# Designing a minibinder for the bacterial mRNA interferase MqsR

Target, MqsR: MTEKRKPTYDLDAVRAWARSSRFSITGSALRSAAALGFSSPDVVTAIQTIERKHFAKSMTSYADHREWQDVYHVPSEAGLLYVKFRADLVTEFLLLSFKEKSDG

Starting binder: MSLVERYREKLKKLGVILFGVEAIPYPKGKPPEYEIYIKLSPEVAGPDEDLRKNPIAVFIEPGESLESALRRAEESARELIRKLREKQAQ

Predicted complex (target, then binder):
């Protein structure tokens, strides 16, 4: 797994995508968001609040070094969120994680 | 056969191993929200670890009928499968 300190994806595009009918999320991200009390509109709203300063890292999957995932740590009423997404062939992006950032 | 079962059977032939509608429960005070889930077979997902591990959820939009949401989900699934096969053939 490789990491870099520069975002791979444009936040304006991600925010627009989250509001669109192409918004798509994994089952694990959906269940963790629901456990925090975030409905789908709440998740979309949280994504609108992401700023460049919240960027933590970009990373690749072990199986495909060219499939970058951007990670943001996003303040919210439910605490600091770990938000991770990547490109998707059909839905433009795919939300992979939406959970409380662990303390450690 | 229910509407969801008809879509599930149709997509199974293309490598969608789980397809359906699920209510998402929330902590106290919120009604459940409904989503369509789509999981691809390992063969179709190929090296894509996210798609191998997890179903993808597609929300039913406000005011959208179940049938409309199922058609939209099917269209997305078919396009994704086609593109994954094209990528793997390269």

Every judgement of binding here comes from a predicted interface, so structures and outcomes alike are computed rather than measured.

## The binder's second helix and its strands

Q: How does the binder replacement L51→N fare?

A: It ranks far worse, so the starting binder remains the parent sequence. In helix 2, L51 only grazes target R86 and L94, yet the mutant cannot be placed reliably on the target. The leucine may help hold the binder's own shape.

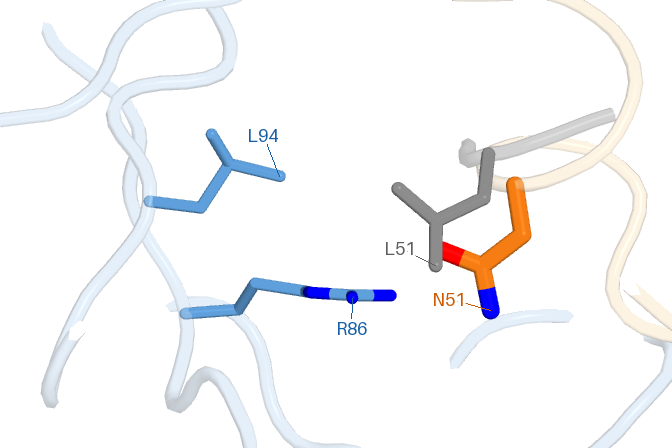
L51→N overlaid on the earlier pose near target R86 and L94, with the old side chain gray, the new one orange and target residues blue. The close-ups each come from a single predicted structure, whose polar contacts are dashed; the description keeps to bonds found in a majority of the models.

Q: What comes of E35→F in strand 2?

A: The mutant ranks better and becomes the parent sequence. Both side chains rest against target L30, but an aromatic ring is probably a better neighbour for that leucine than a charged carboxylate.

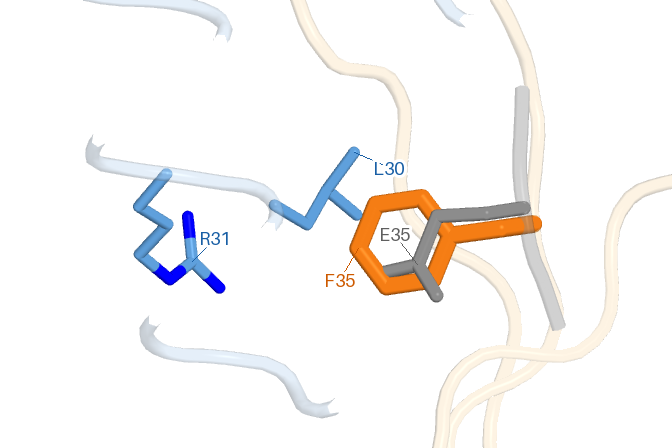
E35→F beside target L30 and R31.

Q: What do I56→L and V58→L do in strand 3?

A: The ranking is about the same, and neither is kept. Binder L56 settles against target L94, which I56 only brushed, and L58 gains contact with target S24. This extra packing brings no evident benefit.

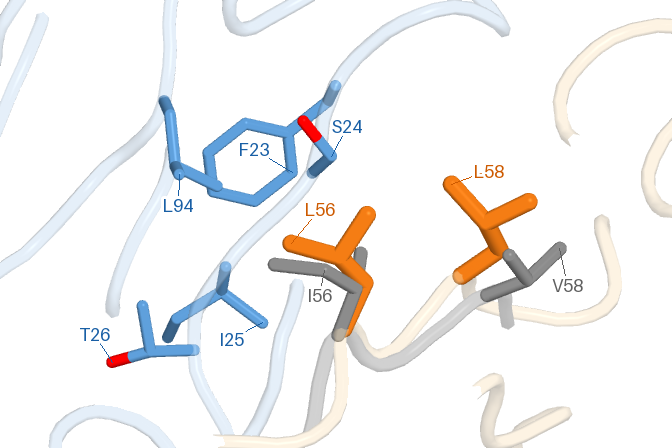
I56→L and V58→L with target F23, S24, I25, T26 and L94.

## The helices and neighbouring loops

Q: Where does E79→I, in helix 3, rank?

A: Worse than the parent sequence, so it is dropped. Isoleucine still meets target V90, but binder L80 and K83 lose interactions with target L89, and binder E49 leaves target A63. The replacement may shift how the helices sit.

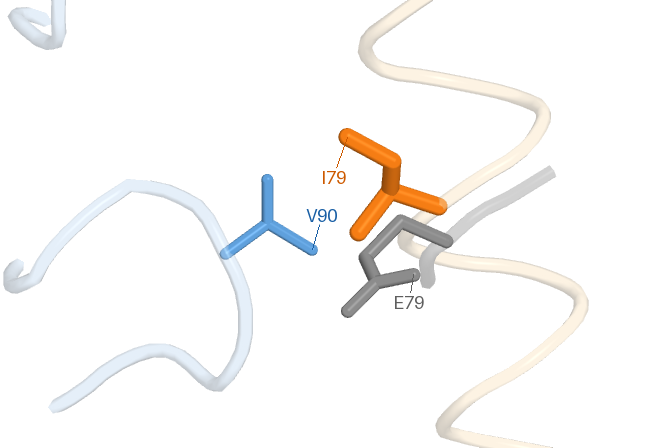
E79→I next to target V90.

Q: What happens with E49→L in helix 2?

A: This mutant ranks far worse and is discarded. Glutamate and leucine both lie against target A63, so the contacts do not explain the result.

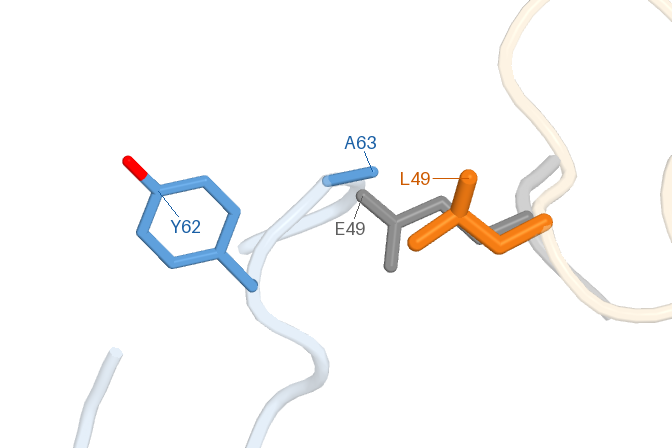
E49→L near target Y62 and A63.

Q: How do the loop replacements D48→N and N54→K fare?

A: Together they rank far worse and are not kept. Binder D48 forms a salt bridge with target R86, while N54 touches target T26 and hydrogen-bonds to S28. The mutant has no reliable modelled placement, and disruption at either site could be responsible.

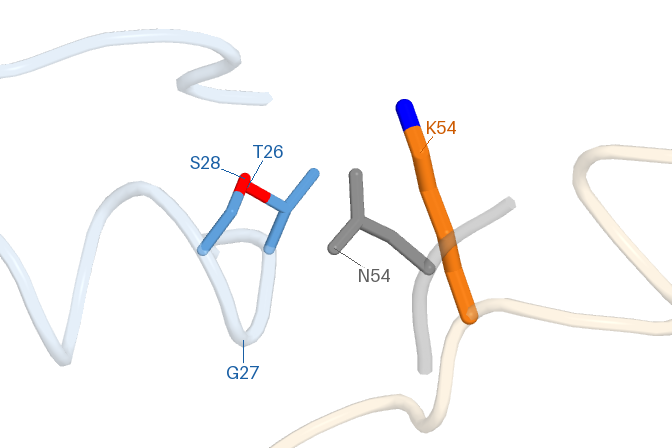
N54→K with target T26, G27 and S28.

Q: What about S76→P with L80→V in helix 3?

A: The pair ranks far worse, leaving the parent sequence unchanged. The shorter V80 reaches target V90 but not L89, and binder L84 also loses L89. Proline may distort the helix, though its effect is not isolated.

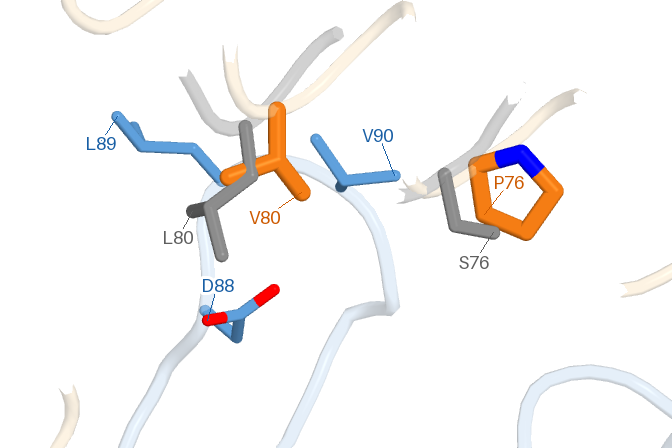
S76→P and L80→V near target D88, L89 and V90.

Q: And S76→I with L80→K, at the same positions?

A: This mutant ranks better, and both replacements carry forward. Binder K80 keeps contact with target V90 and adds a salt bridge to D88, a site that seems to suit lysine's hydrocarbon stem and charged tip. I76 makes only glancing contact. Elsewhere, binder E61 and R72 reach target S21 and binder E79 pairs with target R22, while binder L84 leaves target L89. Neither replacement can be credited alone.

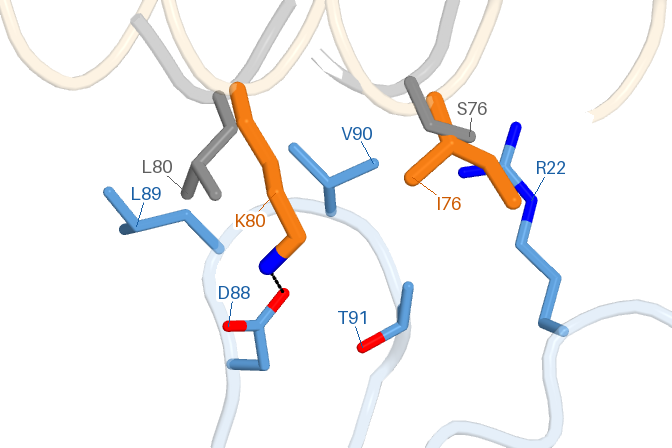
S76→I and L80→K with target R22, D88, L89, V90 and T91.

Q: What is the effect of R72→I in helix 3?

A: It ranks worse, so R72 stays. The arginine hydrogen-bonds to the backbone of target S21, which an isoleucine side chain cannot do. That bond may steady the area, since binder E61 and E79 also lose their contacts with target S21 and R22.

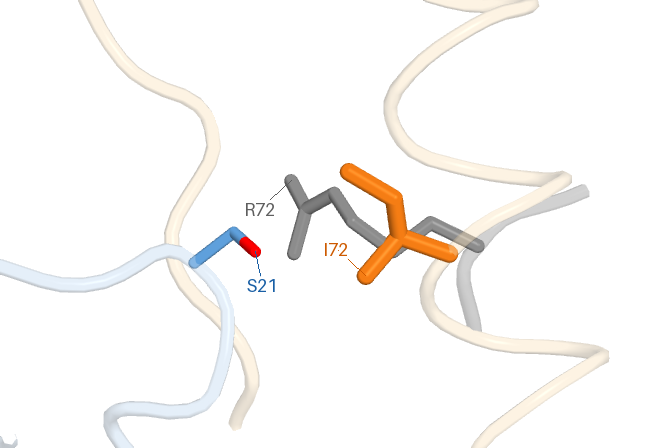
R72→I beside target S21.

## The strand pairing and flanking loops

Q: How does A57→N in strand 3 compare with the parent sequence?

A: It ranks far worse and is dropped. The backbone pairing with target I25 survives, and asparagine adds a hydrogen bond to that backbone and contact with target L30. Burying a polar amide beside these nonpolar residues may cost more than the bond returns.

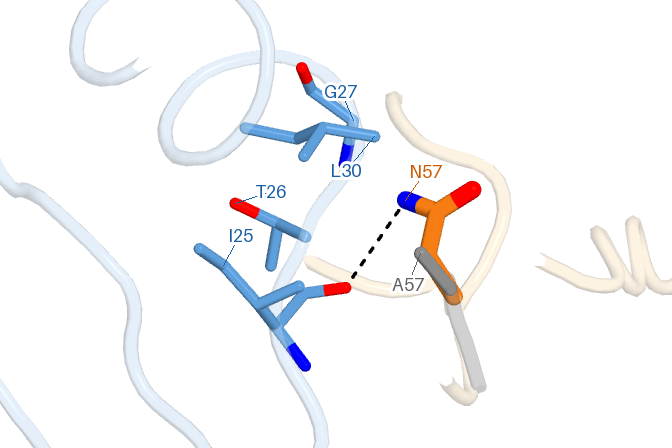
A57→N with target I25, T26, G27 and L30.

Q: What follows from combining D50→Q, P55→Y, A57→I and R72→H?

A: The ranking hardly moves, and none is kept. In helix 2, Q50 loses the salt bridge to target R86, whereas I57 gains packing against target I25, G27 and L30. Binder Y55 and H72 preserve hydrogen bonds to the backbones of target G27 and S21, respectively. Gains and losses may cancel.

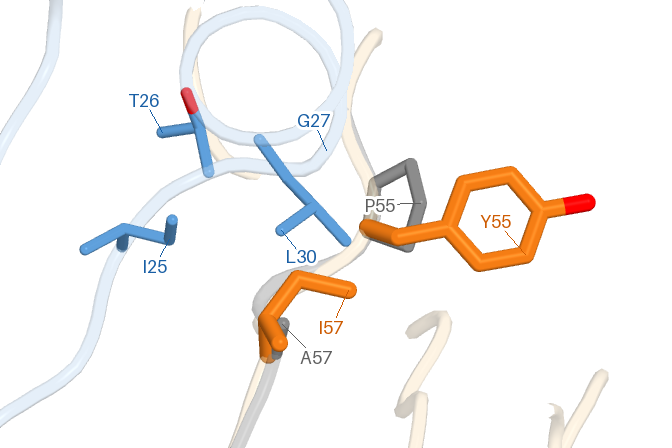
A57→I and P55→Y near target I25, T26, G27 and L30.

Q: Where do the loop replacements Y26→F and E33→K leave the design?

A: Ranked far worse, so the parent sequence stands. Binder E33 hydrogen-bonds to the side chain and backbone of target S40, while K33 finds no lasting partner. F26 keeps target S39 but loses A34 and F38, and binder K30 loses its salt bridge to target D42. The whole loop appears to loosen.

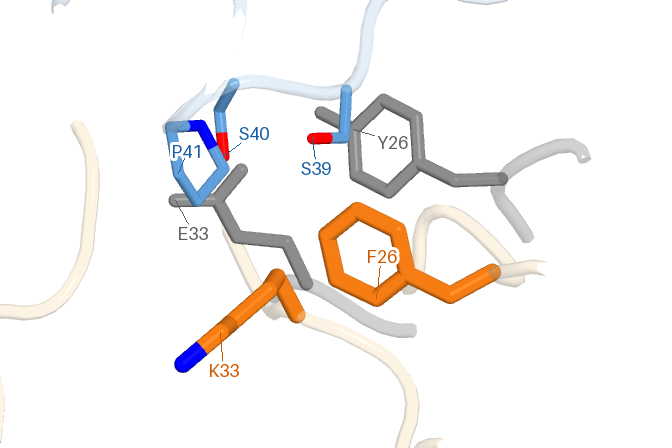
Y26→F and E33→K near target S39, S40 and P41, with the old binder overlaid on the new pose.

Q: What do I56→L and A57→V do in strand 3?

A: They rank better and enter the parent sequence. V57 keeps the backbone pairing with target I25 and adds nonpolar contact with I25 and L30, while L56 eases away from target L94. Valine suits both strands and greasy neighbours, making it a plausible contributor, but it is not tested alone.

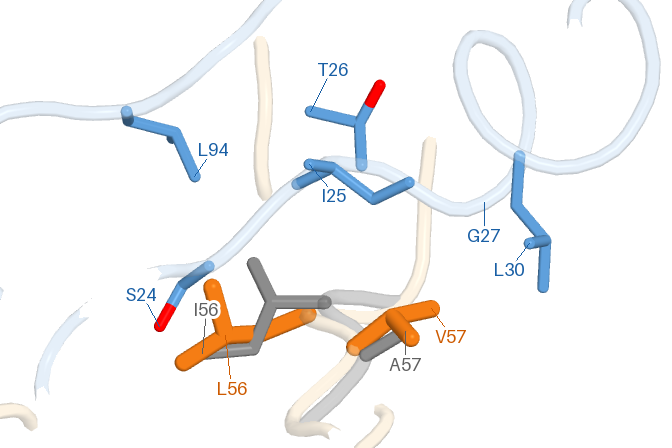
I56→L and A57→V with target S24, I25, T26, G27, L30 and L94.

## The acidic stretch and the interface rim

Q: How does A45→P, in a loop, turn out?

A: The mutant ranks worse and is set aside. Neither residue has lasting contact with the target, so the contacts offer no explanation. Proline may restrict the loop unfavourably.

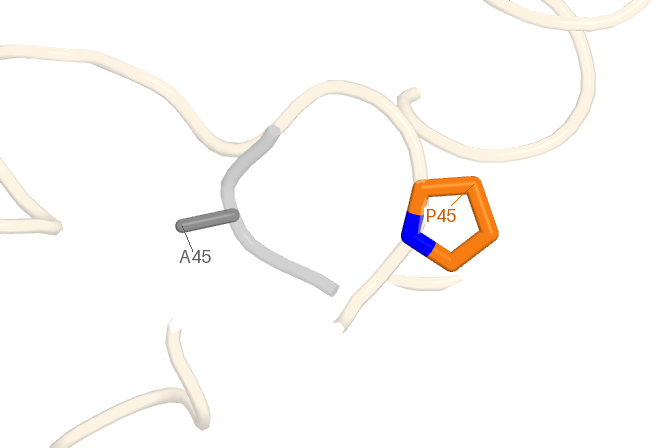
A45→P, with the old binder overlaid on the new pose and no target residue near enough to draw.

Q: What results from D50→R with N54→Y?

A: The design ranks far worse, and both are discarded. Reversing the charge at binder position 50 removes the salt bridge to target R86 and puts a positive group near target K84. Y54 touches target S28 but loses the hydrogen bond to its backbone. Either change could contribute.

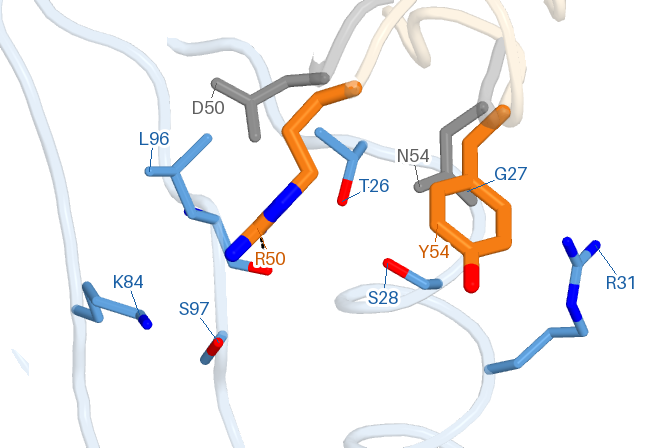
D50→R and N54→Y with target T26, G27, S28, R31, K84, L96 and S97.

Q: How does E49→L fare alongside E79→K?

A: This pair ranks far worse and is not kept. Binder L49 only skims target A63, and K79 turns a salt bridge with target R22 into a meeting of like charges. Since E49→L ranks far worse alone, K79 need not be the cause.

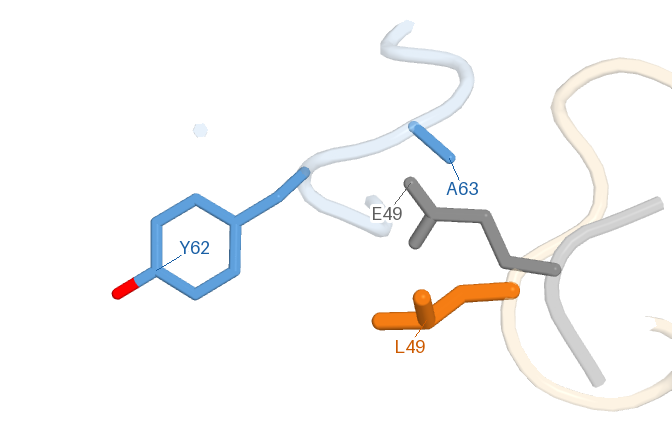
E49→L beside target Y62 and A63.

Q: What comes of P47→A, V58→L, E61→R and E79→R together?

A: The mutant ranks better and becomes the parent sequence. From its loop, binder R61 hydrogen-bonds to the backbones of target R19 and S20, whereas E61 bonded to that of S21. Arginine is well suited to donating such bonds. L58 rests against target S24, and A47, like the proline, only grazes target A63. R79 keeps target V90 but gives up the salt bridge to R22, so that bridge appears dispensable here. The individual effects are not separated.

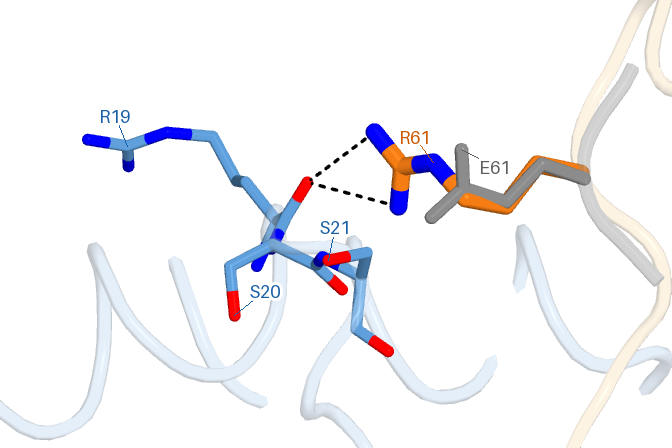
E61→R with target R19, S20 and S21.

Q: What about the loop replacements Y26→H and R61→I?

A: They rank far worse, and neither carries forward. H26 loses contact with target S39. I61 still touches target S21, but its side chain cannot hydrogen-bond to the backbones of R19 and S20. Both losses may matter.

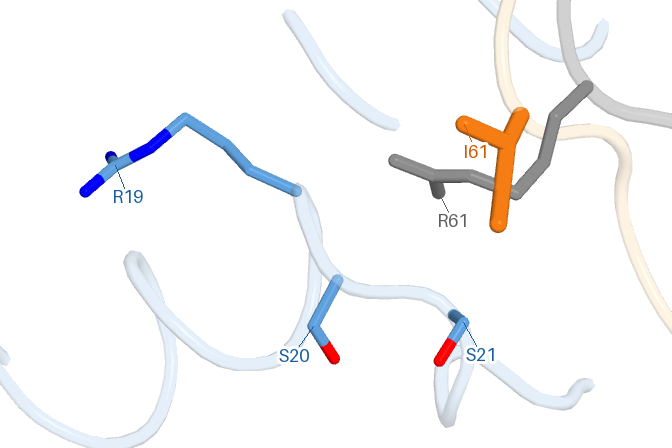
R61→I near target R19, S20 and S21.

Q: How does D50→E in helix 2 rank?

A: Far worse, so D50 stays. Glutamate keeps the charge and the contact with target L96, yet loses the salt bridge to target R86. Binder R61 also loses its bonds to target R19 and S20. Side-chain length seems to matter here as well as charge.

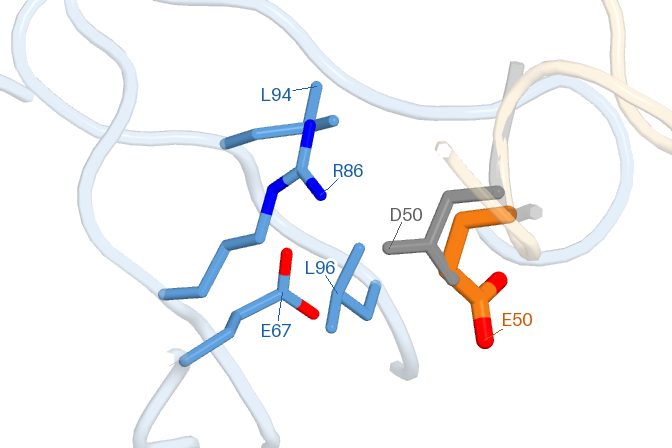
D50→E with target E67, R86, L94 and L96.

## The whole interface

The best design carries E35→F, P47→A, I56→L, A57→V, V58→L, E61→R, S76→I, E79→R and L80→K. It ranks far better than the starting binder, and its interface is predicted with confidence.

Final binder: MSLVERYREKLKKLGVILFGVEAIPYPKGKPPEYFIYIKLSPEVAGADEDLRKNPLVLFIRPGESLESALRRAEEIARRKIRKLREKQAQ

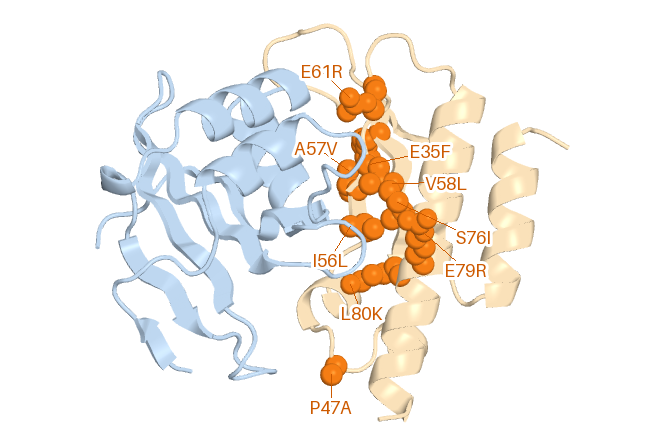
The final complex, with the target pale blue, the binder pale orange and side chains that differ from the start as orange spheres.

At the centre, the predictions favour backbone pairing from binder positions 55 and 57 to target G27 and I25, with nonpolar side chains around target L30. Binder I24, F35, V57 and F59 provide that cover, though only F35 has its benefit shown in isolation.

Around this core, they favour well-placed polar groups. Binder D48 and D50 pair with target R86, and binder K80 reaches target D88 while lying against V90. Binder R61 and R72 donate hydrogen bonds to the target backbone from R19 to S21, and binder N54 bonds to target S28. Binder Y26, E33 and K30 meet target S39, S40 and D42. Much of this support comes from combined replacements or from the modelled contacts alone.

The predictions argue against asparagine at binder positions 51 and 57, leucine at 49, isoleucine at 72 or 79, and proline at 45 and possibly 76. At position 50 they favour keeping aspartate, even over the closely related glutamate.